Side-chain choices for a minibinder against a DUF6036 protein

This site on a DUF6036 domain-containing protein from Actinomycetota posed a problem of mixed chemistry. Nonpolar side chains lay among charged groups and exposed backbone, so a binder had to cover greasy surface while compensating any polar groups it cut off from water.

The target sequence was: MNRDELGTALRALGVELQRRGVQGDLYVVGGAAMALAYDTRRSTRDIDAIFEPKLVIYEAAARVADELGLPADWLNDGVKGFLVGADPYEAPVLEFPGVRVQMASPQMLLALKVVAARIGEDDDDVATLAAMLGLASAAEVLDLVTAVAGASRLGPRSQFFVEEIMDHNANGG

The starting binder, a 68-residue minibinder, was: SDEQERALRRFIRKQVRFFKDARRARPGADSERVLESIDALMQYFRDLADLYGVDDDFLDEFERELKQ

Computed backbone of the complex, before any changes:
């Protein structure tokens, strides 16, 4: 789904939630947050989010999938290791009738991607977010991730992941 | 909506401050690379404001602030 397709699906979700008399709240991470706010030319296969009310939104998402011909898991709540409360940083919000879509902040999204350390998948996203935040070195990125996620979340894999990406940017790519 | 616009303006203001603070921790950085980074960031903010239907006149002040 590109940004327009994501918007269409989220609007349809809002319609379903209105029919059920509820207001949906989504906190969107992963590639969907990139496509909606931070790299709007990017596409993604699904929306990975934390959402409330959970069961109602799953039911509504299933009807949207059937209506729009989307995969059954187009909206999912893949549990993230960051169940520590609200994102402390500002981020864009999208509102549709029946649903409010909060994007993860660039700081949180960067931290989540570094902790996941999916080499070859998230490399460009990490570089984009670091540049957007004005971070020029691996040390600066790792300091931010420590502040957001805690040092215990940073293993050798995450460190090498960030060092490789930031060394490439320093050499002008 | 008004909430979308207010959230976007808060986000951009905080991003400008965050970018400035990160830059201040690195005195003596290559000024040409710094200006390229600022230009890229400002283009991203203008594109984002356009996508969210927000008038981007307020971005001129932030661009001057970043280039000081």
């Amino acid at each position: 789904m590109n940004r327009d397709e994501l918007g269409t699906a989220l609007r349809a979700l809002g319609v379903e939630l209105q029919r059920r008399g509820v207001q949906g709240d989504l906190y969107v991470v992963g590639g969907a947050a990139m496509a909606l706010a931070y790299d709007t030319r990017r596409s993604t296969r699904d929306i990975d989010a934390i959402f409330e009310p959970k069961l109602v939104i799953y039911e509504a998402a299933a009807r949207v999938a059937d209506e729009l011909g989307l995969p059954a898991d187009w909206l999912n709540d893949g549990v993230k290791g960051f169940l520590v409360g609200a994102d402390p940083y500002e981020a864009p919000v999208l509102e549709f009738p029946g649903v409010r879509v909060q994007m993860a902040s660039p700081q949180m999204l960067l931290a989540l991607k570094v902790v996941a350390a999916r080499i070859g998948e998230d490399d460009d996203d990490v570089a984009t977010l670091a540049a957007m935040l004005g971070l020029a070195s691996a040390a600066e990125v790792l300091d931010l991730v420590t502040a957001v996620a805690g040092a215990s979340r940073l293993g050798p894999r995450s460190q090498f992941f960030v060092e490789e990406i930031m060394d490439h940017n320093a050499n002008g790519g | 909506s008004d909430e979308q616009e207010r959230a976007l303006r808060r986000f951009i203001r905080k991003q400008v401050r965050f970018f400035k603070d990160a830059r201040r921790a690195r005195p003596g950085a290559d000024s040409e690379r710094v200006l390229e980074s600022i230009d890229a960031l400002m283009q991203y903010f203008r594109d984002l404001a356009d996508l969210y239907g927000v008038d981007d006149d307020f971005l001129d002040e932030f661009e001057r602030e970043l280039k000081q």

All structures and outcomes described here were computed from a structural model, so they are plausible predictions that no measurement has verified.

The binder met the target with two helices and a loop. Each design was made from the best one so far, the incumbent, and compared with it.

The first design, Y52M, was predicted to destabilize the complex greatly. Tyr52, on the binder's second helix, had rested against target Pro92 and Leu94, whereas methionine only grazed target Val93 and Leu94. The binder's N-terminus also lost contacts. In this setting, a flexible chain apparently could not replace the broad ring.

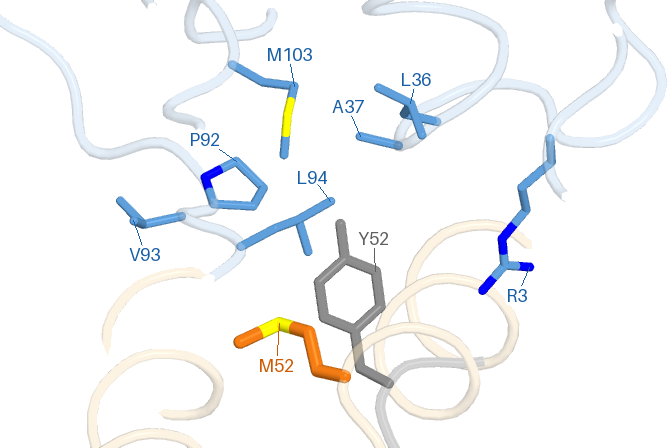
Y52M is shown with the old side chain in gray, the new one in orange and target residues, including Pro92, Val93 and Leu94, in blue. Each close-up shows one of several predicted models, with close polar atoms joined by dashes; the text counts only contacts that most of the models share.

Pairing F18L in the first helix with R33W in the second also gave a large predicted destabilization. Binder Phe18 had lain against target Gln107 and Leu133, while Arg33 had hardly reached the target. The mutant could not be placed reliably, and neither mutation could be blamed separately.

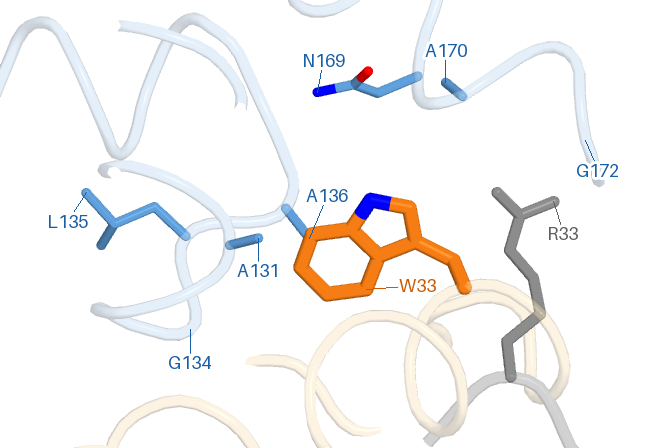
R33W is shown near target Asn169, Ala170 and Gly172.

F18E alone was predicted to destabilize the complex severely, again leaving no dependable binding geometry. It put a carboxylate where a ring had covered target Leu133. Burying a charge without a partner is costly, which probably compounded the loss of nonpolar packing.

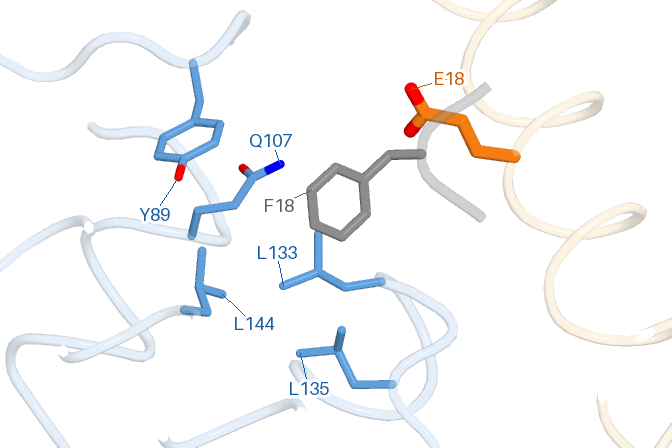
F18E is shown among target Tyr89, Gln107, Leu133, Leu135 and Leu144.

Q4A with R10E, both in the first helix, was predicted to be strongly destabilizing. Binder Gln4 had hydrogen-bonded to the backbone of target Glu95, and Arg10 had formed a salt bridge with target Glu90. Reversing that charge may have caused repulsion, but the mutant's placement was uncertain and neither change was tested alone.

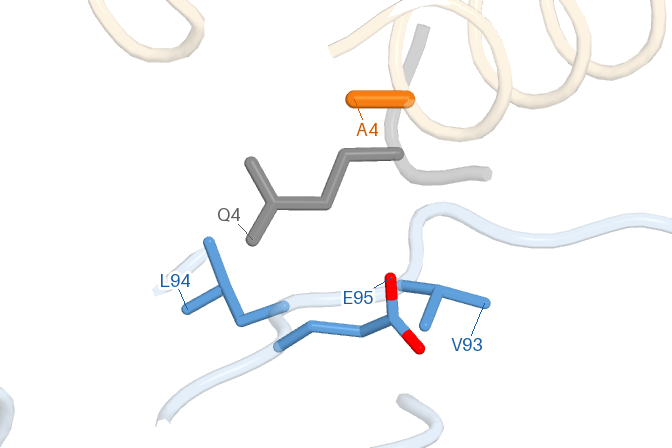
Q4A, overlaid on the earlier design's pose, is shown beside target Val93, Leu94 and Glu95.

R33Y left predicted stability about the same. Unlike arginine, the tyrosine hydrogen-bonded to the backbone of target Leu135 and touched Ala136 and Asn169. However, the binder's N-terminus lost hydrogen bonds to target Glu95, perhaps offsetting the gain. The mutation was not kept.

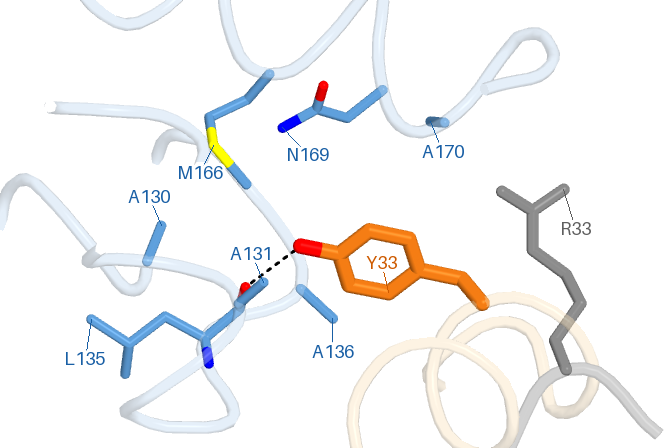
R33Y is shown with target Leu135, Ala136 and Asn169.

K14R, in the first helix, was predicted to destabilize the complex. Both side chains carried a positive charge and lay against target Glu90, so the contacts did not explain the difference.

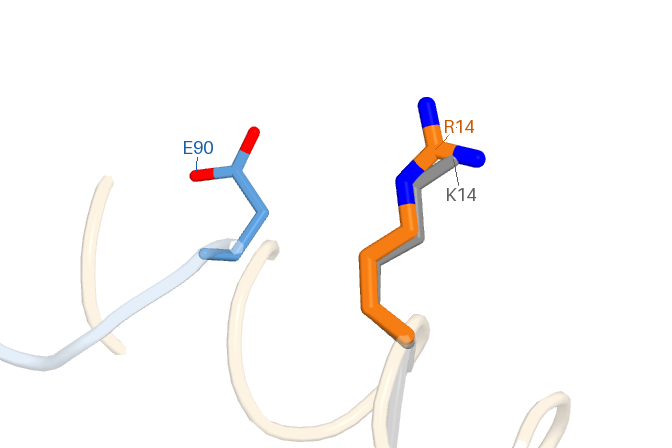
K14R is shown next to target Glu90.

Combining Q4Y with L51F led to a large predicted loss of stability. Binder Gln4 had met target Leu94 and Glu95, and Leu51, on the second helix, had met target Arg3 and Thr40. Either new ring might have been too bulky, but no trustworthy arrangement emerged to show it.

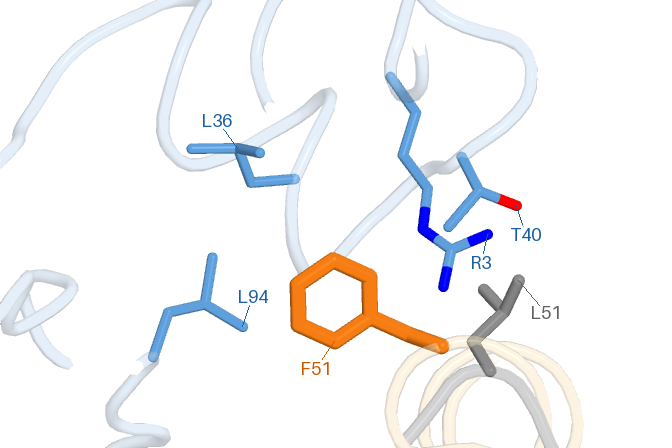
L51F is shown among target Arg3, Leu36, Thr40 and Leu94.

F45L, in the second helix, was predicted to destabilize the complex sharply. Neither residue touched the target consistently, yet binder Leu41 lost its contact with target Met132. Phe45 may have supported the interface indirectly by holding the binder's helices in position.

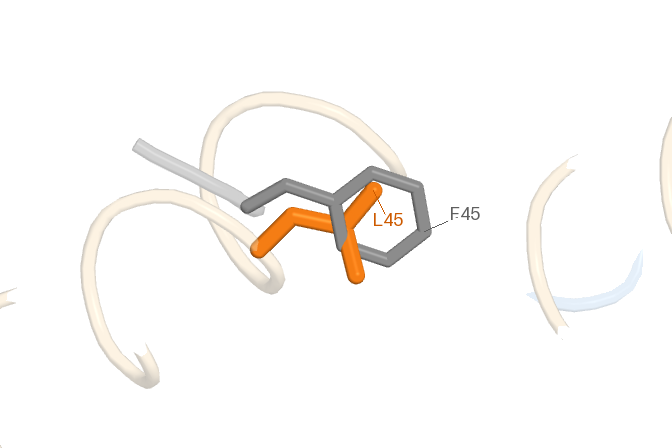
F45L is shown with no target residue close enough to draw.

F11M with L48F, one mutation on each helix, was predicted to be highly destabilizing. Binder Phe11 had spanned target Tyr38, Glu90, Ala91, Pro92 and Pro106, of which methionine retained only Ala91. Binder Phe48 kept leucine's contact with target Ala37 and added Pro92 and Met103. That wider reach did not rescue the pair, though the individual effects remained unknown.

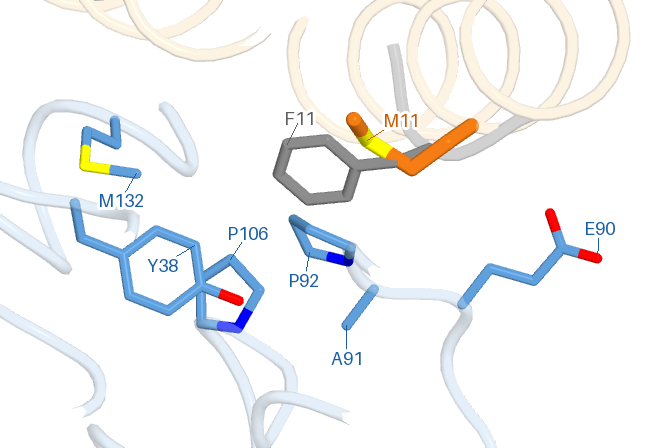
F11M is shown with target Tyr38, Glu90, Ala91, Pro92 and Pro106.

F11V made little difference to predicted stability and was set aside. Valine gave up target Tyr38 and Pro106 but still covered Glu90, Ala91 and Pro92, suggesting that a compact nonpolar group could serve here.

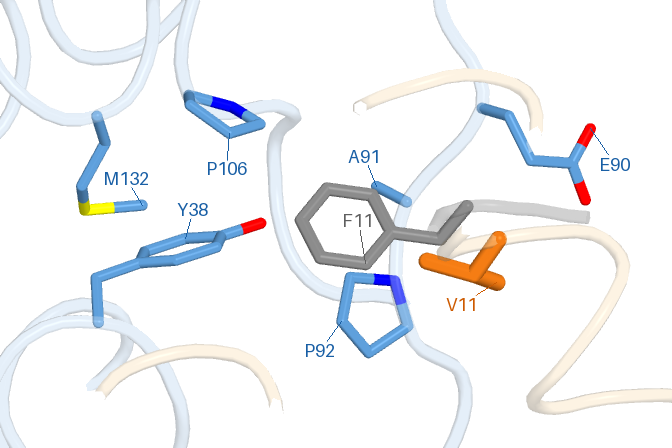
F11V is shown near target Glu90, Ala91 and Pro92.

R23V, late in the first helix, was predicted to stabilize the complex, and this design became the incumbent. Neither arginine nor valine made a persistent contact with the target, so the interface offered no explanation. An effect within the binder was possible.

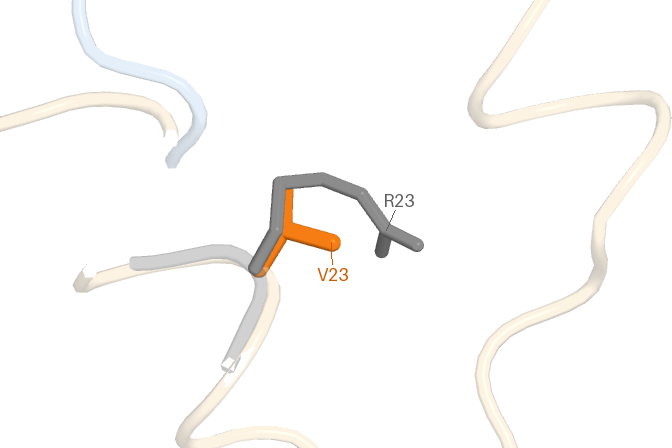
R23V is shown with no target residue within drawing range.

Adding A25K nearby was predicted to be roughly neutral. Both residues lacked a steady target partner, although binder Gln15 gained a hydrogen bond to target Gln107. The incumbent kept Ala25.

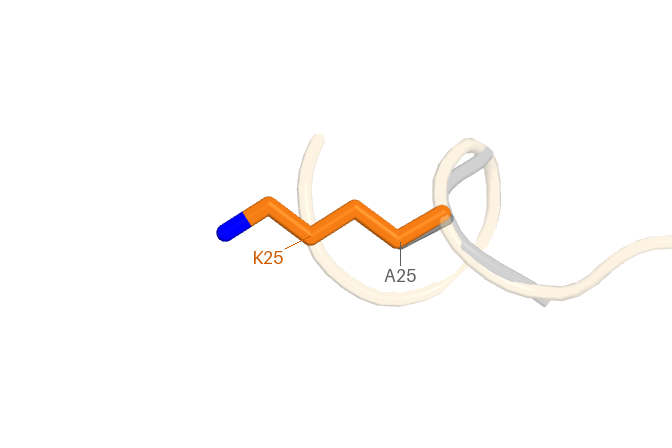
A25K is shown without target residues, none being close enough.

For F11Y, the prediction was a much less stable complex. Tyrosine retained target Glu90, Ala91 and Pro92 and lost Tyr38 and Pro106, just as the tolerated valine had, so those losses alone were no explanation. The added hydroxyl may have been hard to accommodate.

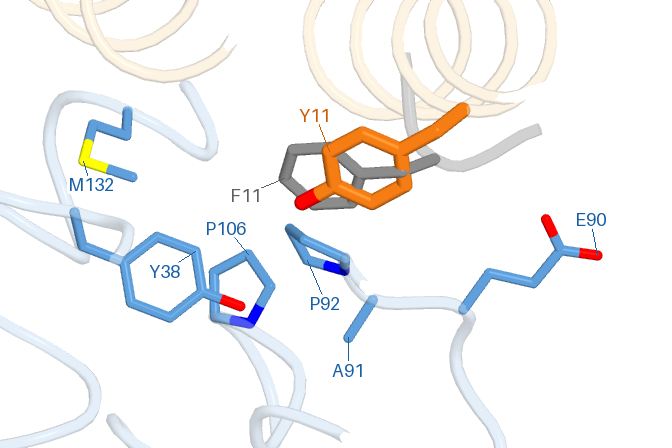
F11Y is shown among target Tyr38, Glu90, Ala91, Pro92 and Pro106.

Q4N was predicted to stabilize the complex and joined R23V in the incumbent. The shorter amide gave up glutamine's contacts with target Leu94 and Glu95, and binder Ser1 and Glu3 also let go of Glu95. Meanwhile, binder Gln15 engaged target Pro106 and Gln107, and binder Phe18 reached target Tyr89. Releasing the helix tip may have let its middle settle more closely.

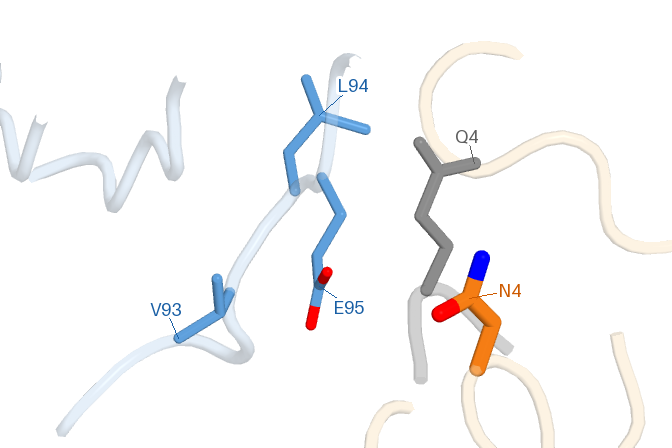
Q4N is shown alongside target Val93, Leu94 and Glu95.

S37L, in the second helix, was predicted to destabilize the complex greatly. In the incumbent, binder Ser37 hydrogen-bonded to the backbone of target Ala131. Leucine could not supply that bond and found no lasting contact, while binder Phe19 and Tyr44 lost some packing. A small polar group seemed better suited to this spot.

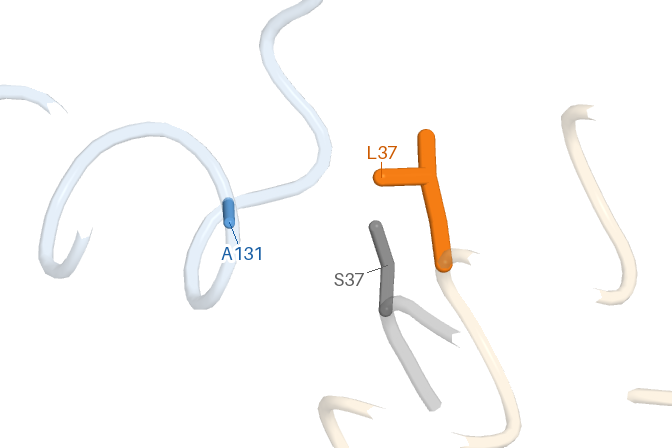
S37L is shown near target Ala131.

Y52M, tried again with R23V and Q4N present, left predicted stability essentially unchanged and was not retained. Methionine lost tyrosine's hydrogen bond to the backbone of target Pro92 and its contacts with Val93 and Met103, but this time it sat against Pro92 and Leu94. That packing may explain why the same mutation cost so much less in a different background.

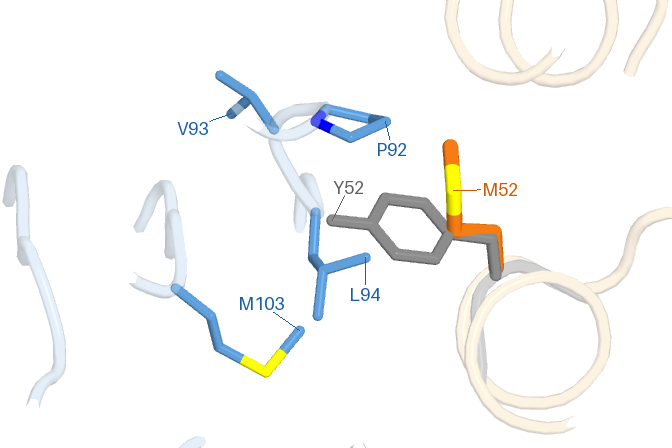
Y52M is shown with target Pro92, Val93, Leu94 and Met103.

N4E was predicted to destabilize the complex severely. Binder Asn4 had no regular target contact to lose, yet the mutant had no reliable placement. Repulsion from nearby target Glu95 was a plausible cause.

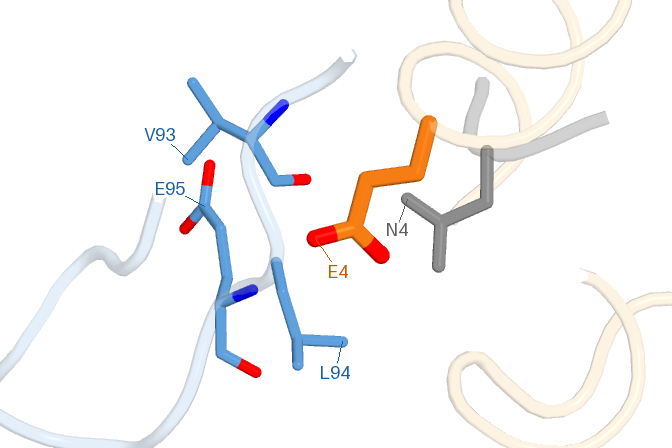
N4E, overlaid on the earlier design's pose, is shown near target Val93, Leu94 and Glu95.

A40L and D47N, both in the second helix, were together predicted to stabilize the complex and were kept. Binder Leu40 pressed against target Met132, which alanine had only brushed. Binder Asn47 preserved aspartate's contacts with target Arg3 and Thr40 and added hydrogen bonds to the backbone of target Ala37 and Tyr38. An amide can donate hydrogen bonds to backbone carbonyls, which a carboxylate cannot. Either mutation, or both, could have supplied the gain.

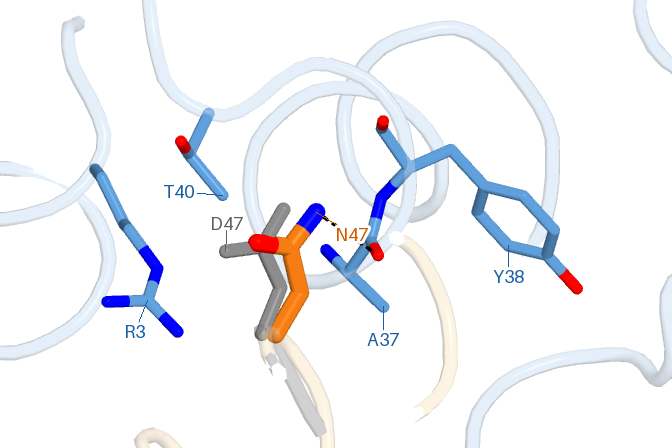
D47N is shown with target Arg3, Ala37, Tyr38 and Thr40.

The best design overall carried R23V, Q4N, A40L and D47N. Its complex was predicted to be far more stable than the starting one, with a confidently modelled interface.

Its sequence was: SDENERALRRFIRKQVRFFKDAVRARPGADSERVLESIDLLMQYFRNLADLYGVDDDFLDEFERELKQ

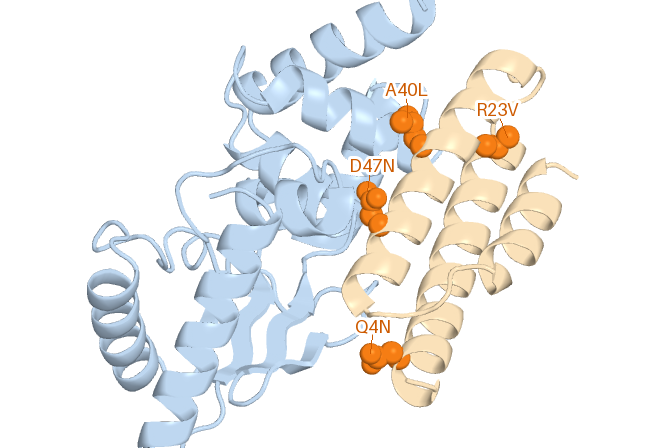
The whole final complex is shown with the target in pale blue, the binder in pale orange and the side chains that differ from the start as orange spheres.

The predictions favored a binder with a nonpolar center. On its first helix, Phe18 and Phe19 covered the region around target Leu133, and position 11 accepted phenylalanine or valine against target Ala91 and Pro92. On its second, Leu40, Leu41 and Tyr44 gathered around target Met132, while Leu51 and Tyr52 covered target Leu94 and Met103. Around this center, the favored binder side chains were hydrogen-bond donors to the target backbone: Ser37, Asn47 and Arg26, which also paired with target Glu140. Away from direct contact, the predictions preferred binder Asn4, Val23 and Phe45.

They argued against acidic side chains at binder positions 4 and 18, tyrosine at 11, arginine at 14 and leucine at 37 or 45, and they tolerated methionine at 52 in only one background. Overall, they favored well-fitted nonpolar groups on this target's greasy patches and hydrogen-bond partners along its exposed backbone.